# Side-chain swaps in a minibinder against a mycobacterial SecDF head domain protein

The target was a SecDF P1 head subdomain domain-containing protein from Mycobacterium, possibly a single domain of it. Its site spanned several strands and adjoining loops, mixing hydrophobic and charged side chains.

Target sequence: MKIAPLPVRPVTKSHPTTPATKCPDMGPNVPVAPADALNTCDIARANVYTLGPEIMQLGLIHVEPPKALTADFFEVTLVLDPPSAATWASFTAEHVKDHVAFIRDNLVLEAPIIEEQVTSGRIVLTTQTAEGAAQLAQLVGRPA

Starting 64-residue minibinder: QSEFEIIRRIKQYLYNQIELFELEEITFEFKIKGKIYLLIGERDKKGNINFYLELLKDEEEENQ

The two are predicted to dock like this:
């Protein structure tokens, strides 16, 4: 079973959802080209993001089961295929301090800052609930 | 999973939140092995982000 490639977009602006800044009506059936900007929310609808054109799509070998670090802090680890691991290592080396977002269904799964080059071939997503972690793992691990 | 590694991961998350939303301060309360901690991240005058860990409660008394 092959995992669907994971789109990556740069974050150009972000802020909490407010009455003045509501989540756009985005869903998996709304056509957004890779070259187009994307204005959307995270899966929790807590934050609104302005995203630039798609940077790349990452190939995944495996998504590890969610791991609880505490009762309120969970990790979901993505294992990149070898070509994507190399691409990600090169990209992260050149983009320290940049913000990127991982996208599924035109929604942001998580939008981390790149703190340092990633050479492990692994990307760690975080969330604060077991339910959110299970949702993240399922969305990321979507079959192609 | 050592307590040090768990705290480091939470620091990474809080750092990301401060930078993404341009926050001056963020806090996160969590529990490990009967100890309740408060992790405080704040931006100093130079713009650097510093973290401080506070022990709020220690359910581990002198019993052993």
């Amino acid at each position: 079973m092959k995992i669907a490639p994971l789109p990556v977009r740069p974050v150009t602006k972000s802020h909490p959802t407010t009455p003045a800044t509501k989540c756009p009506d985005m869903g998996p059936n709304v056509p957004v080209a890779p070259a187009d900007a994307l204005n959307t929310c995270d899966i929790a609808r807590a934050n609104v993001y302005t995203l630039g054109p798609e940077i790349m799509q990452l190939g995944l070998i495996h998504v590890e089961p969610p791991k609880a670090l505490t009762a309120d802090f969970f990790e979901v680890t993505l294992v990149l295929d070898p070509p994507s691991a190399a691409t990600w290592a090169s990209f992260t080396a050149e983009h320290v301090k940049d913000h990127v977002a991982f996208i599924r269904d035109n929604l942001v799964l998580e939008a981390p800052i790149i703190e340092e080059q990633v050479t492990s071939g692994r990307i760690v997503l975080t969330t604060q609930t077991a339910e959110g972690a299970a949702q993240l793992a399922q969305l990321v691990g979507r079959p192609a | 999973q050592s307590e040090f590694e768990i705290i480091r991961r939470i620091k990474q998350y809080l750092y990301n939140q401060i930078e993404l939303f341009e926050l001056e301060e963020i806090t996160f309360e969590f529990k490990i092995k009967g100890k309740i901690y408060l992790l405080i991240g704040e931006r100093d005058k130079k713009g650097n982000i510093n973290f401080y860990l506070e022990l709020l409660k220690d359910e581990e008394e002198e019993n052993q």

The binder initially met the site mainly through its first helix and first strand. Each variant was made from the current lead and compared with it. All structures and binding outcomes described here were computed, and none was measured.

## Y13N and L20Y

Swapping in Y13N and L20Y was predicted to weaken binding. In the starting helix, Tyr13 lay against target Phe73 and hydrogen-bonded to target Gln128, while Leu20 met target Ser14, Tyr49 and His99. The variant could not be placed reliably on the target, leaving the cause unresolved, and was dropped.

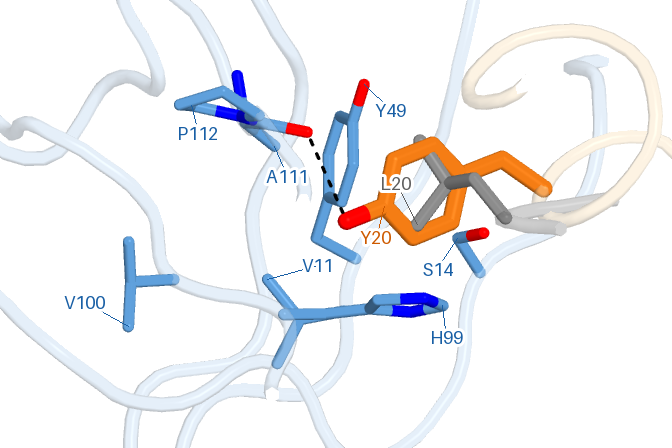
L20Y, with the old side chain in gray, the new in orange, and target residues including Ser14, Tyr49 and His99 in blue. These views use one predicted model apiece and draw its polar contacts as dashes; the text counts only contacts that most of the models share.

## Q12H

The single swap Q12H was predicted to strengthen binding and gave a new current lead. Gln12, on the binder helix, had only grazed target Glu115, whereas histidine rested against that loop residue and hydrogen-bonded to it. Binder Asn16 also gained a hydrogen bond to target His99. The imidazole probably offered the acid a better-placed donor.

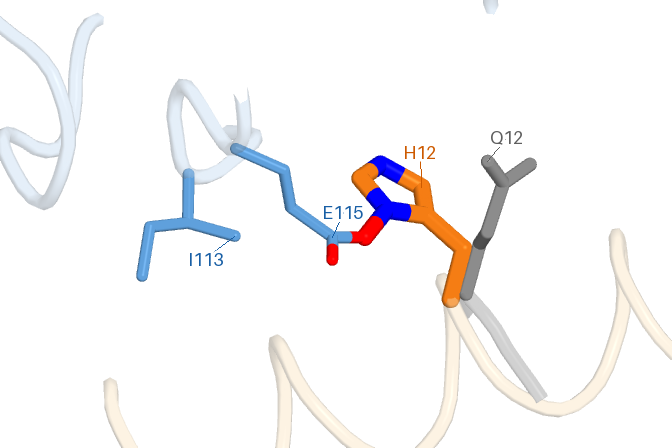
Q12H beside target Ile113 and Glu115.

## L20P and F21W

L20P with F21W brought a large predicted loss and was discarded. The backbone of binder Leu20 had hydrogen-bonded to target Ser14, and neighboring Phe21 had covered target Ser14, His15, Pro16 and Asn47. No dependable arrangement emerged for the variant. Proline may have distorted the helix, or tryptophan may have been too bulky.

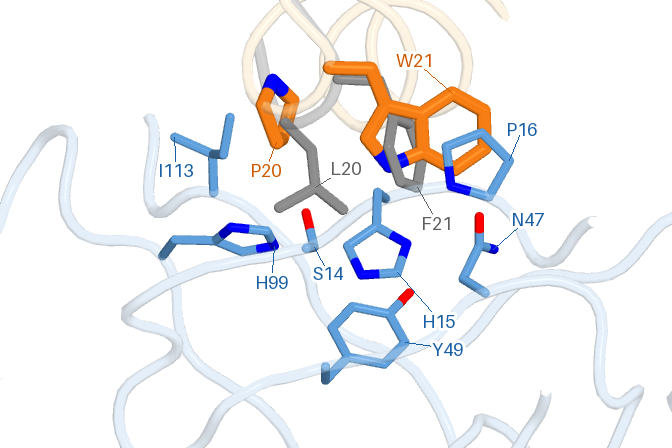
L20P and F21W near target Ser14, His15, Pro16, Asn47 and Tyr49.

## F21N and F30Y

The variant carrying F21N and F30Y was predicted to bind worse and was not kept. Binder Asn21 scarcely reached target Ser14, Pro16 and Asn47, while Tyr30 on the first strand preserved the contact with target Thr70. Lost ring coverage at position 21 seemed the likelier cause, although neither swap was tested alone.

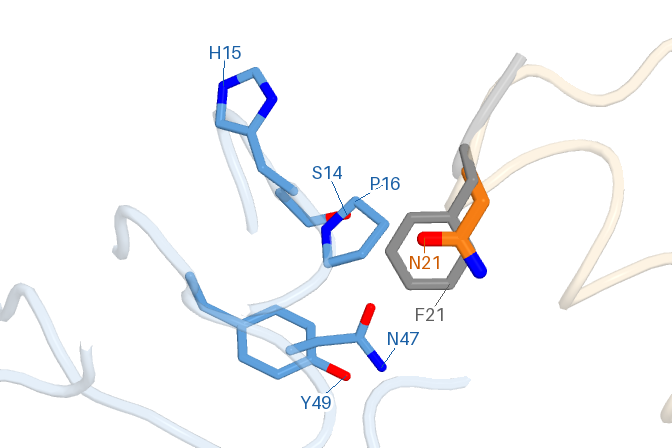
F21N with target Ser14, His15, Pro16 and Asn47.

## Y13F and F28K

Y13F and F28K together came out ahead in the prediction, and both were carried forward. Binder Phe13 gave up the hydrogen bond to target Gln128 but lay against it and target Phe73. On the first strand, Lys28 replaced ring contacts to target Asp72, Phe73 and Gln128 with a salt bridge to Asp72 and a hydrogen bond to Gln128. Either swap could have supplied the gain.

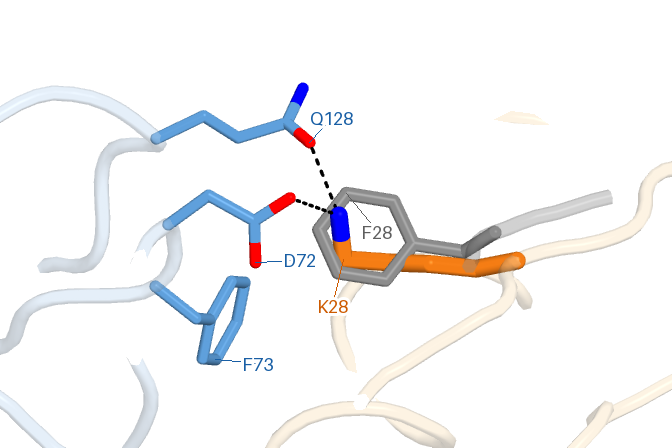
F28K alongside target Asp72, Phe73 and Gln128.

## H12Q and E42R

Combining H12Q with E42R was predicted to diminish binding, so the current lead stood. Binder Gln12 still touched target Glu115 but lacked histidine's hydrogen bond to it and its contact with target Ile113. Position 42, on the second strand, had no lasting target contact in either form, which pointed toward the loss of histidine.

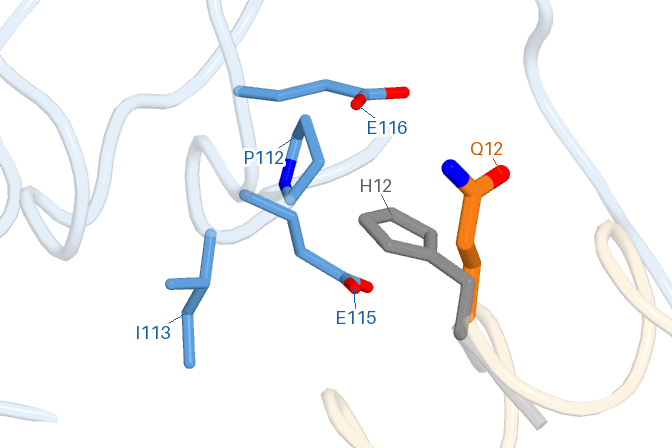
H12Q near target Pro112, Ile113, Glu115 and Glu116.

## H12Q and E54I

Paired with E54I, H12Q came out behind in the prediction, and neither swap was retained. Binder Gln12 merely brushed target Glu115, and binder Asn16 lost its hydrogen bond to target His99. Position 54, on the third strand, stayed off the interface. The pattern essentially reversed that of Q12H.

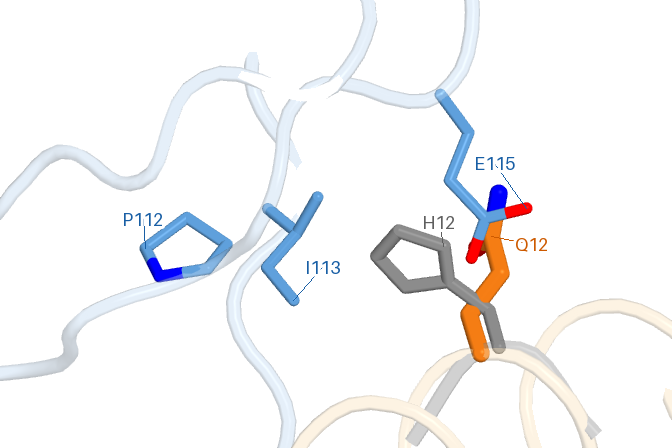
H12Q with target Pro112, Ile113 and Glu115.

## F4P and I49V

F4P and I49V were predicted to boost binding and entered the current lead. Neither position 4, early in the first helix, nor position 49, on the third strand, engaged the target consistently before or after. Proline is often tolerated at the start of a helix, but the contacts did not explain the gain.

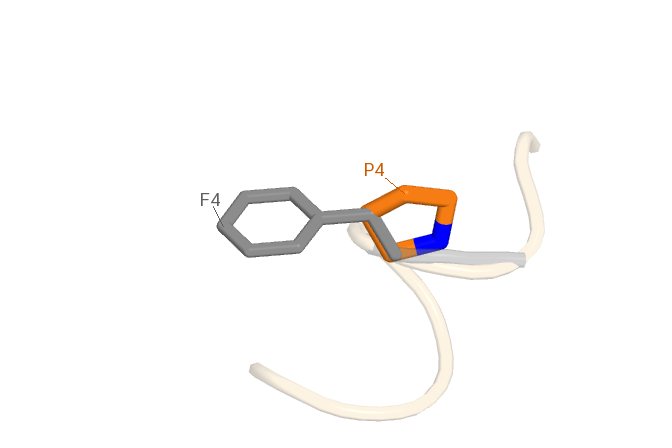
F4P, with no target residue near enough to be drawn.

## I6L and I10Y

The I6L and I10Y variant was predicted to bind far worse and was set aside. On the binder helix, Ile6 had rested on target Leu69 and Ile10 on target Phe73. The variant's position on the target was uncertain. A larger, more polar tyrosine or a differently branched leucine might have fitted this hydrophobic patch poorly.

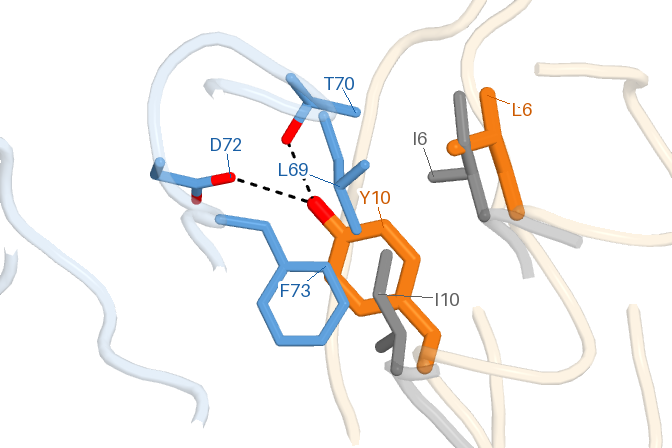
I6L and I10Y near target Leu69, Thr70, Asp72 and Phe73.

## R9L and F13L

R9L with F13L was predicted to weaken binding greatly, leaving the current lead in place. Binder Leu9 touched target Phe73 and Val124 but could not replace arginine's salt bridge to target Glu75. Binder Leu13 kept phenylalanine's partners with a smaller surface. Farther along the helix, hydrogen bonds to target Ser14, His99 and Ala111 disappeared, suggesting that the helix sat less well overall.

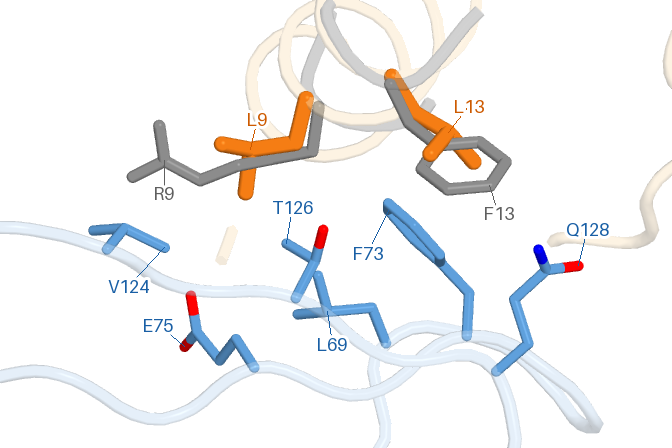
R9L and F13L among target Leu69, Phe73, Glu75, Val124 and Gln128.

## H12Q and N16E

H12Q and N16E produced a predicted loss and were not adopted. Binder Asn16 had hydrogen-bonded to target His99 and the backbone of target Ala111 and Ile113; glutamate kept only the Ile113 bond. An amide can both donate and accept hydrogen bonds, which probably suited this loop better than a carboxylate. Binder Gln12 also lacked the bond to target Glu115, so both swaps may have contributed.

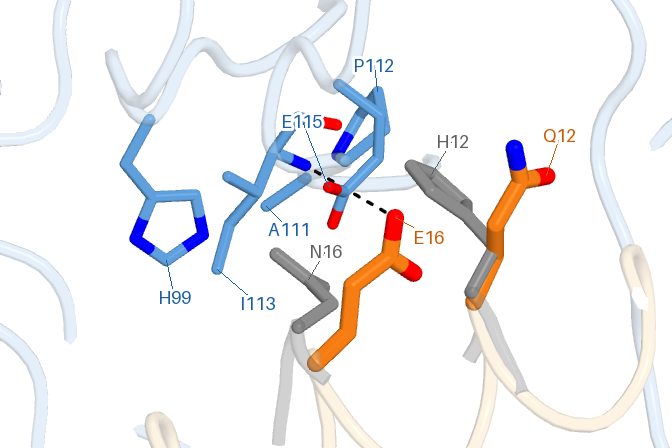
N16E and H12Q beside target His99, Ala111, Pro112, Ile113 and Glu115.

## R9K and Y15F

R9K and Y15F left predicted binding about the same, and the current lead was kept. Binder Lys9 preserved the salt bridge to target Glu75 and the contact with target Leu69, though it no longer reached target Val124. Binder Phe15 covered target Ile113 and Glu115 as tyrosine had. The positive charge and the ring appeared to be the useful features.

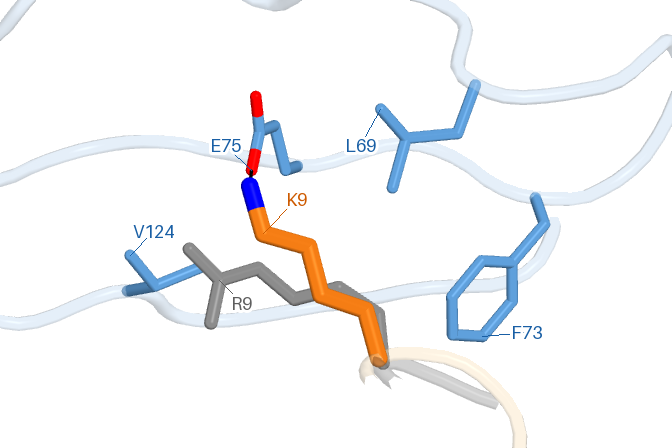
R9K with target Leu69, Phe73, Glu75 and Val124.

## Y15S and I32V

The variant with Y15S and I32V came out far behind in the prediction and was dropped. Binder Ser15 hardly reached target Ile113 and Glu115, and binder Asn16 lost its bonds to target His99 and Ala111. Position 32, on the first strand, only skimmed target Thr70 either way. The ring at position 15 may have steadied the helix against the target loop.

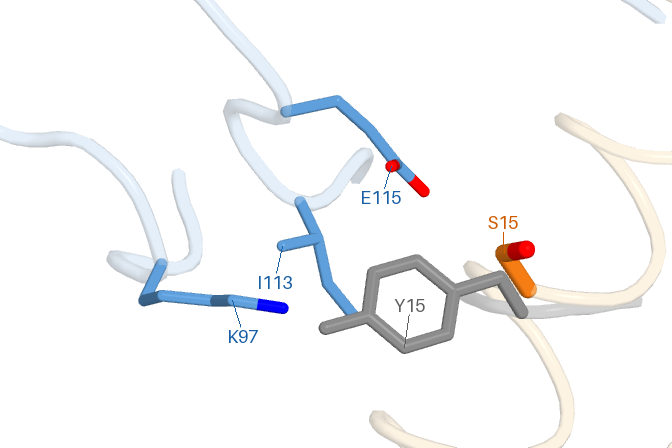
Y15S near target Lys97, Ile113 and Glu115.

## I26L and T27S

I26L and T27S yielded a predicted gain and joined the current lead. These first-strand positions made no persistent contact with the target in either design, but nearby binder Lys28 now leaned on target Phe73. A small adjustment of the strand was plausible, although the contacts gave no direct explanation.

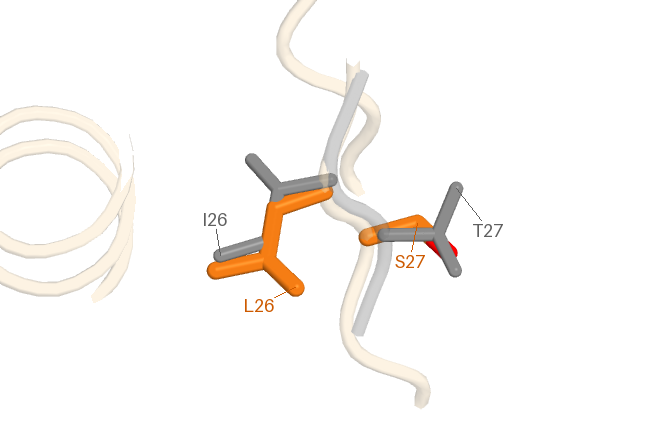
I26L and T27S, with no target residue within drawing range.

## Q1E and F21Y

Q1E combined with F21Y was predicted to diminish binding and was not carried forward. In the current lead, the N-terminal Gln1 hydrogen-bonded to target Glu75; glutamate instead put a negative charge beside that acid. Binder Tyr21 gained a hydrogen bond to target Asn47 but lost touch with target Ser14 and His15. Repulsion, reduced ring coverage or both could have been responsible.

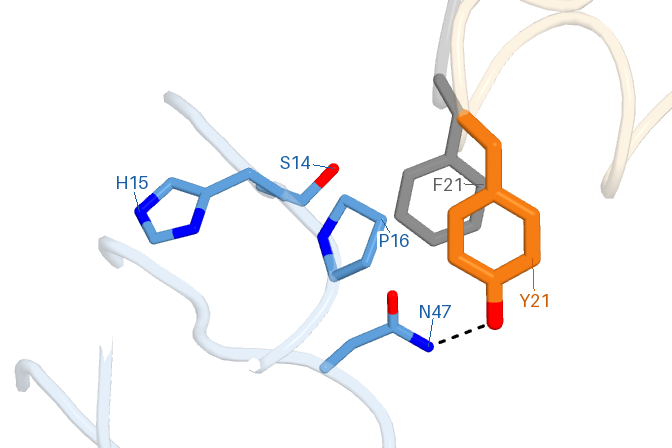
F21Y beside target Ser14, His15, Pro16 and Asn47.

## Q1R and I6V

Q1R and I6V came out about level in the prediction and did not displace the current lead. Binder Arg1 formed a salt bridge with target Glu75 but also approached the positive target Lys67, so attraction and repulsion may have offset each other. The smaller binder Val6 still reached target Leu69.

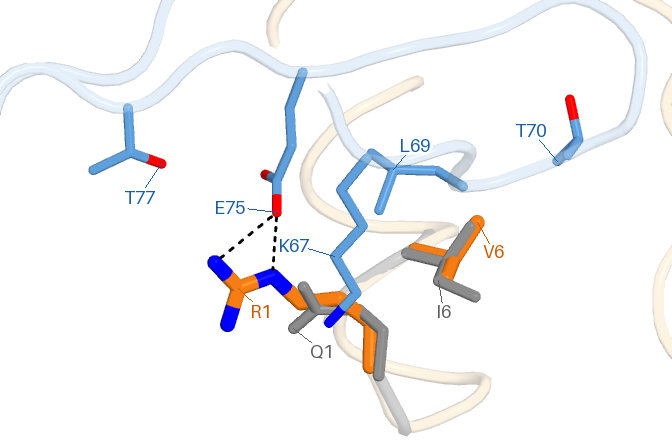
Q1R and I6V near target Lys67, Leu69 and Glu75.

## Q1I and F13V

With Q1I and F13V, the design was predicted to bind much worse, and both swaps were discarded. Binder Ile1 retained target Leu69 but lost target Lys67 and Glu75. Binder Val13 touched target Phe73 and Thr126 but no longer Gln128. The binder's first strand also lost its salt bridge to target Asp72 and its contact with target Thr70. Valine, short and a weak helix former, may have supported this region poorly.

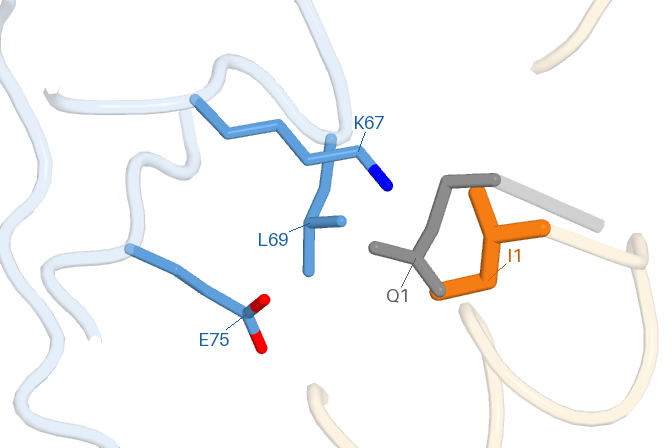
Q1I with target Lys67, Leu69 and Glu75.

## K28F and I36T

K28F with I36T made little difference to predicted binding, so the current lead remained. Binder Phe28 traded lysine's polar bonds for ring contacts with target Asp72, Phe73 and Gln128, while position 36 on the second strand stayed off the interface. This hinted that Y13F had mattered in its earlier pairing with F28K, though no variant isolated it.

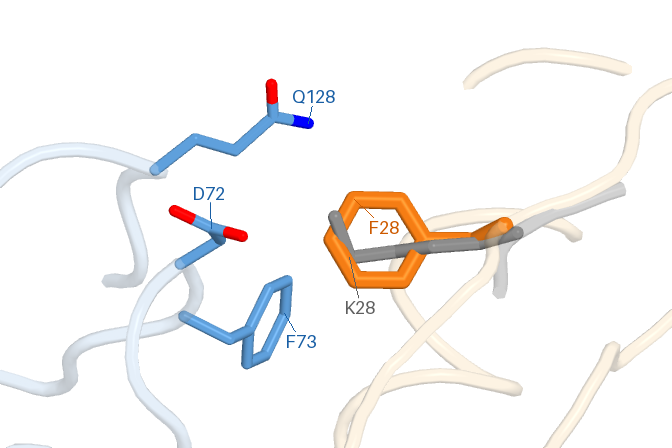
K28F alongside target Asp72, Phe73 and Gln128.

## The resulting design

The best design carried F4P, Q12H, Y13F, I26L, T27S, F28K and I49V. It was predicted to bind far better than the starting design, with a confidently modelled interface.

Final sequence: QSEPEIIRRIKHFLYNQIELFELEELSKEFKIKGKIYLLIGERDKKGNVNFYLELLKDEEEENQ

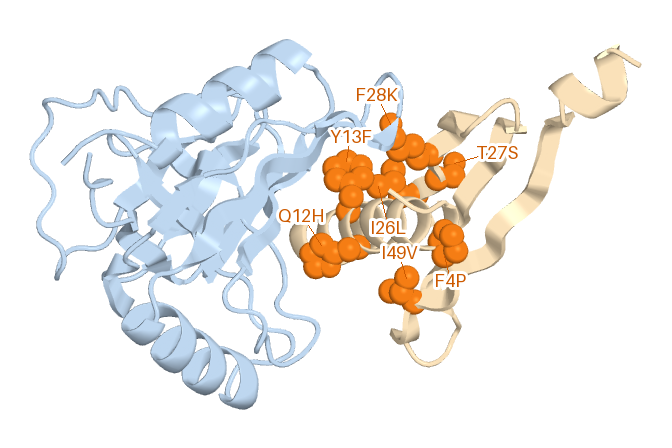
The final complex, with the target in pale blue, the binder in pale orange and side chains changed from the start as orange spheres.

## What the predictions favored

The binder's first helix carried most of the interface. Facing the target loop from Ala111 to Glu115, the predictions favored histidine at position 12, an aromatic ring at 15 and asparagine at 16. Only the histidine was tested alone, so the other preferences were inferred from paired swaps.

Around target Leu69, Phe73 and Glu75, they favored aliphatic side chains at binder positions 6 and 10, arginine or lysine at 9, and phenylalanine at 13. Binder Leu20 and Phe21 suited the patch around target Ser14. Binder position 1 accepted glutamine or arginine, and position 28 lysine or phenylalanine.

The changes to avoid in the binder, each part of a predicted loss, were removing the rings at 13, 15 or 21, removing the charge at 9, returning 12 to glutamine, placing acids at 1 or 16, introducing proline at 20, and enlarging the side chains at 10, 20 or 21.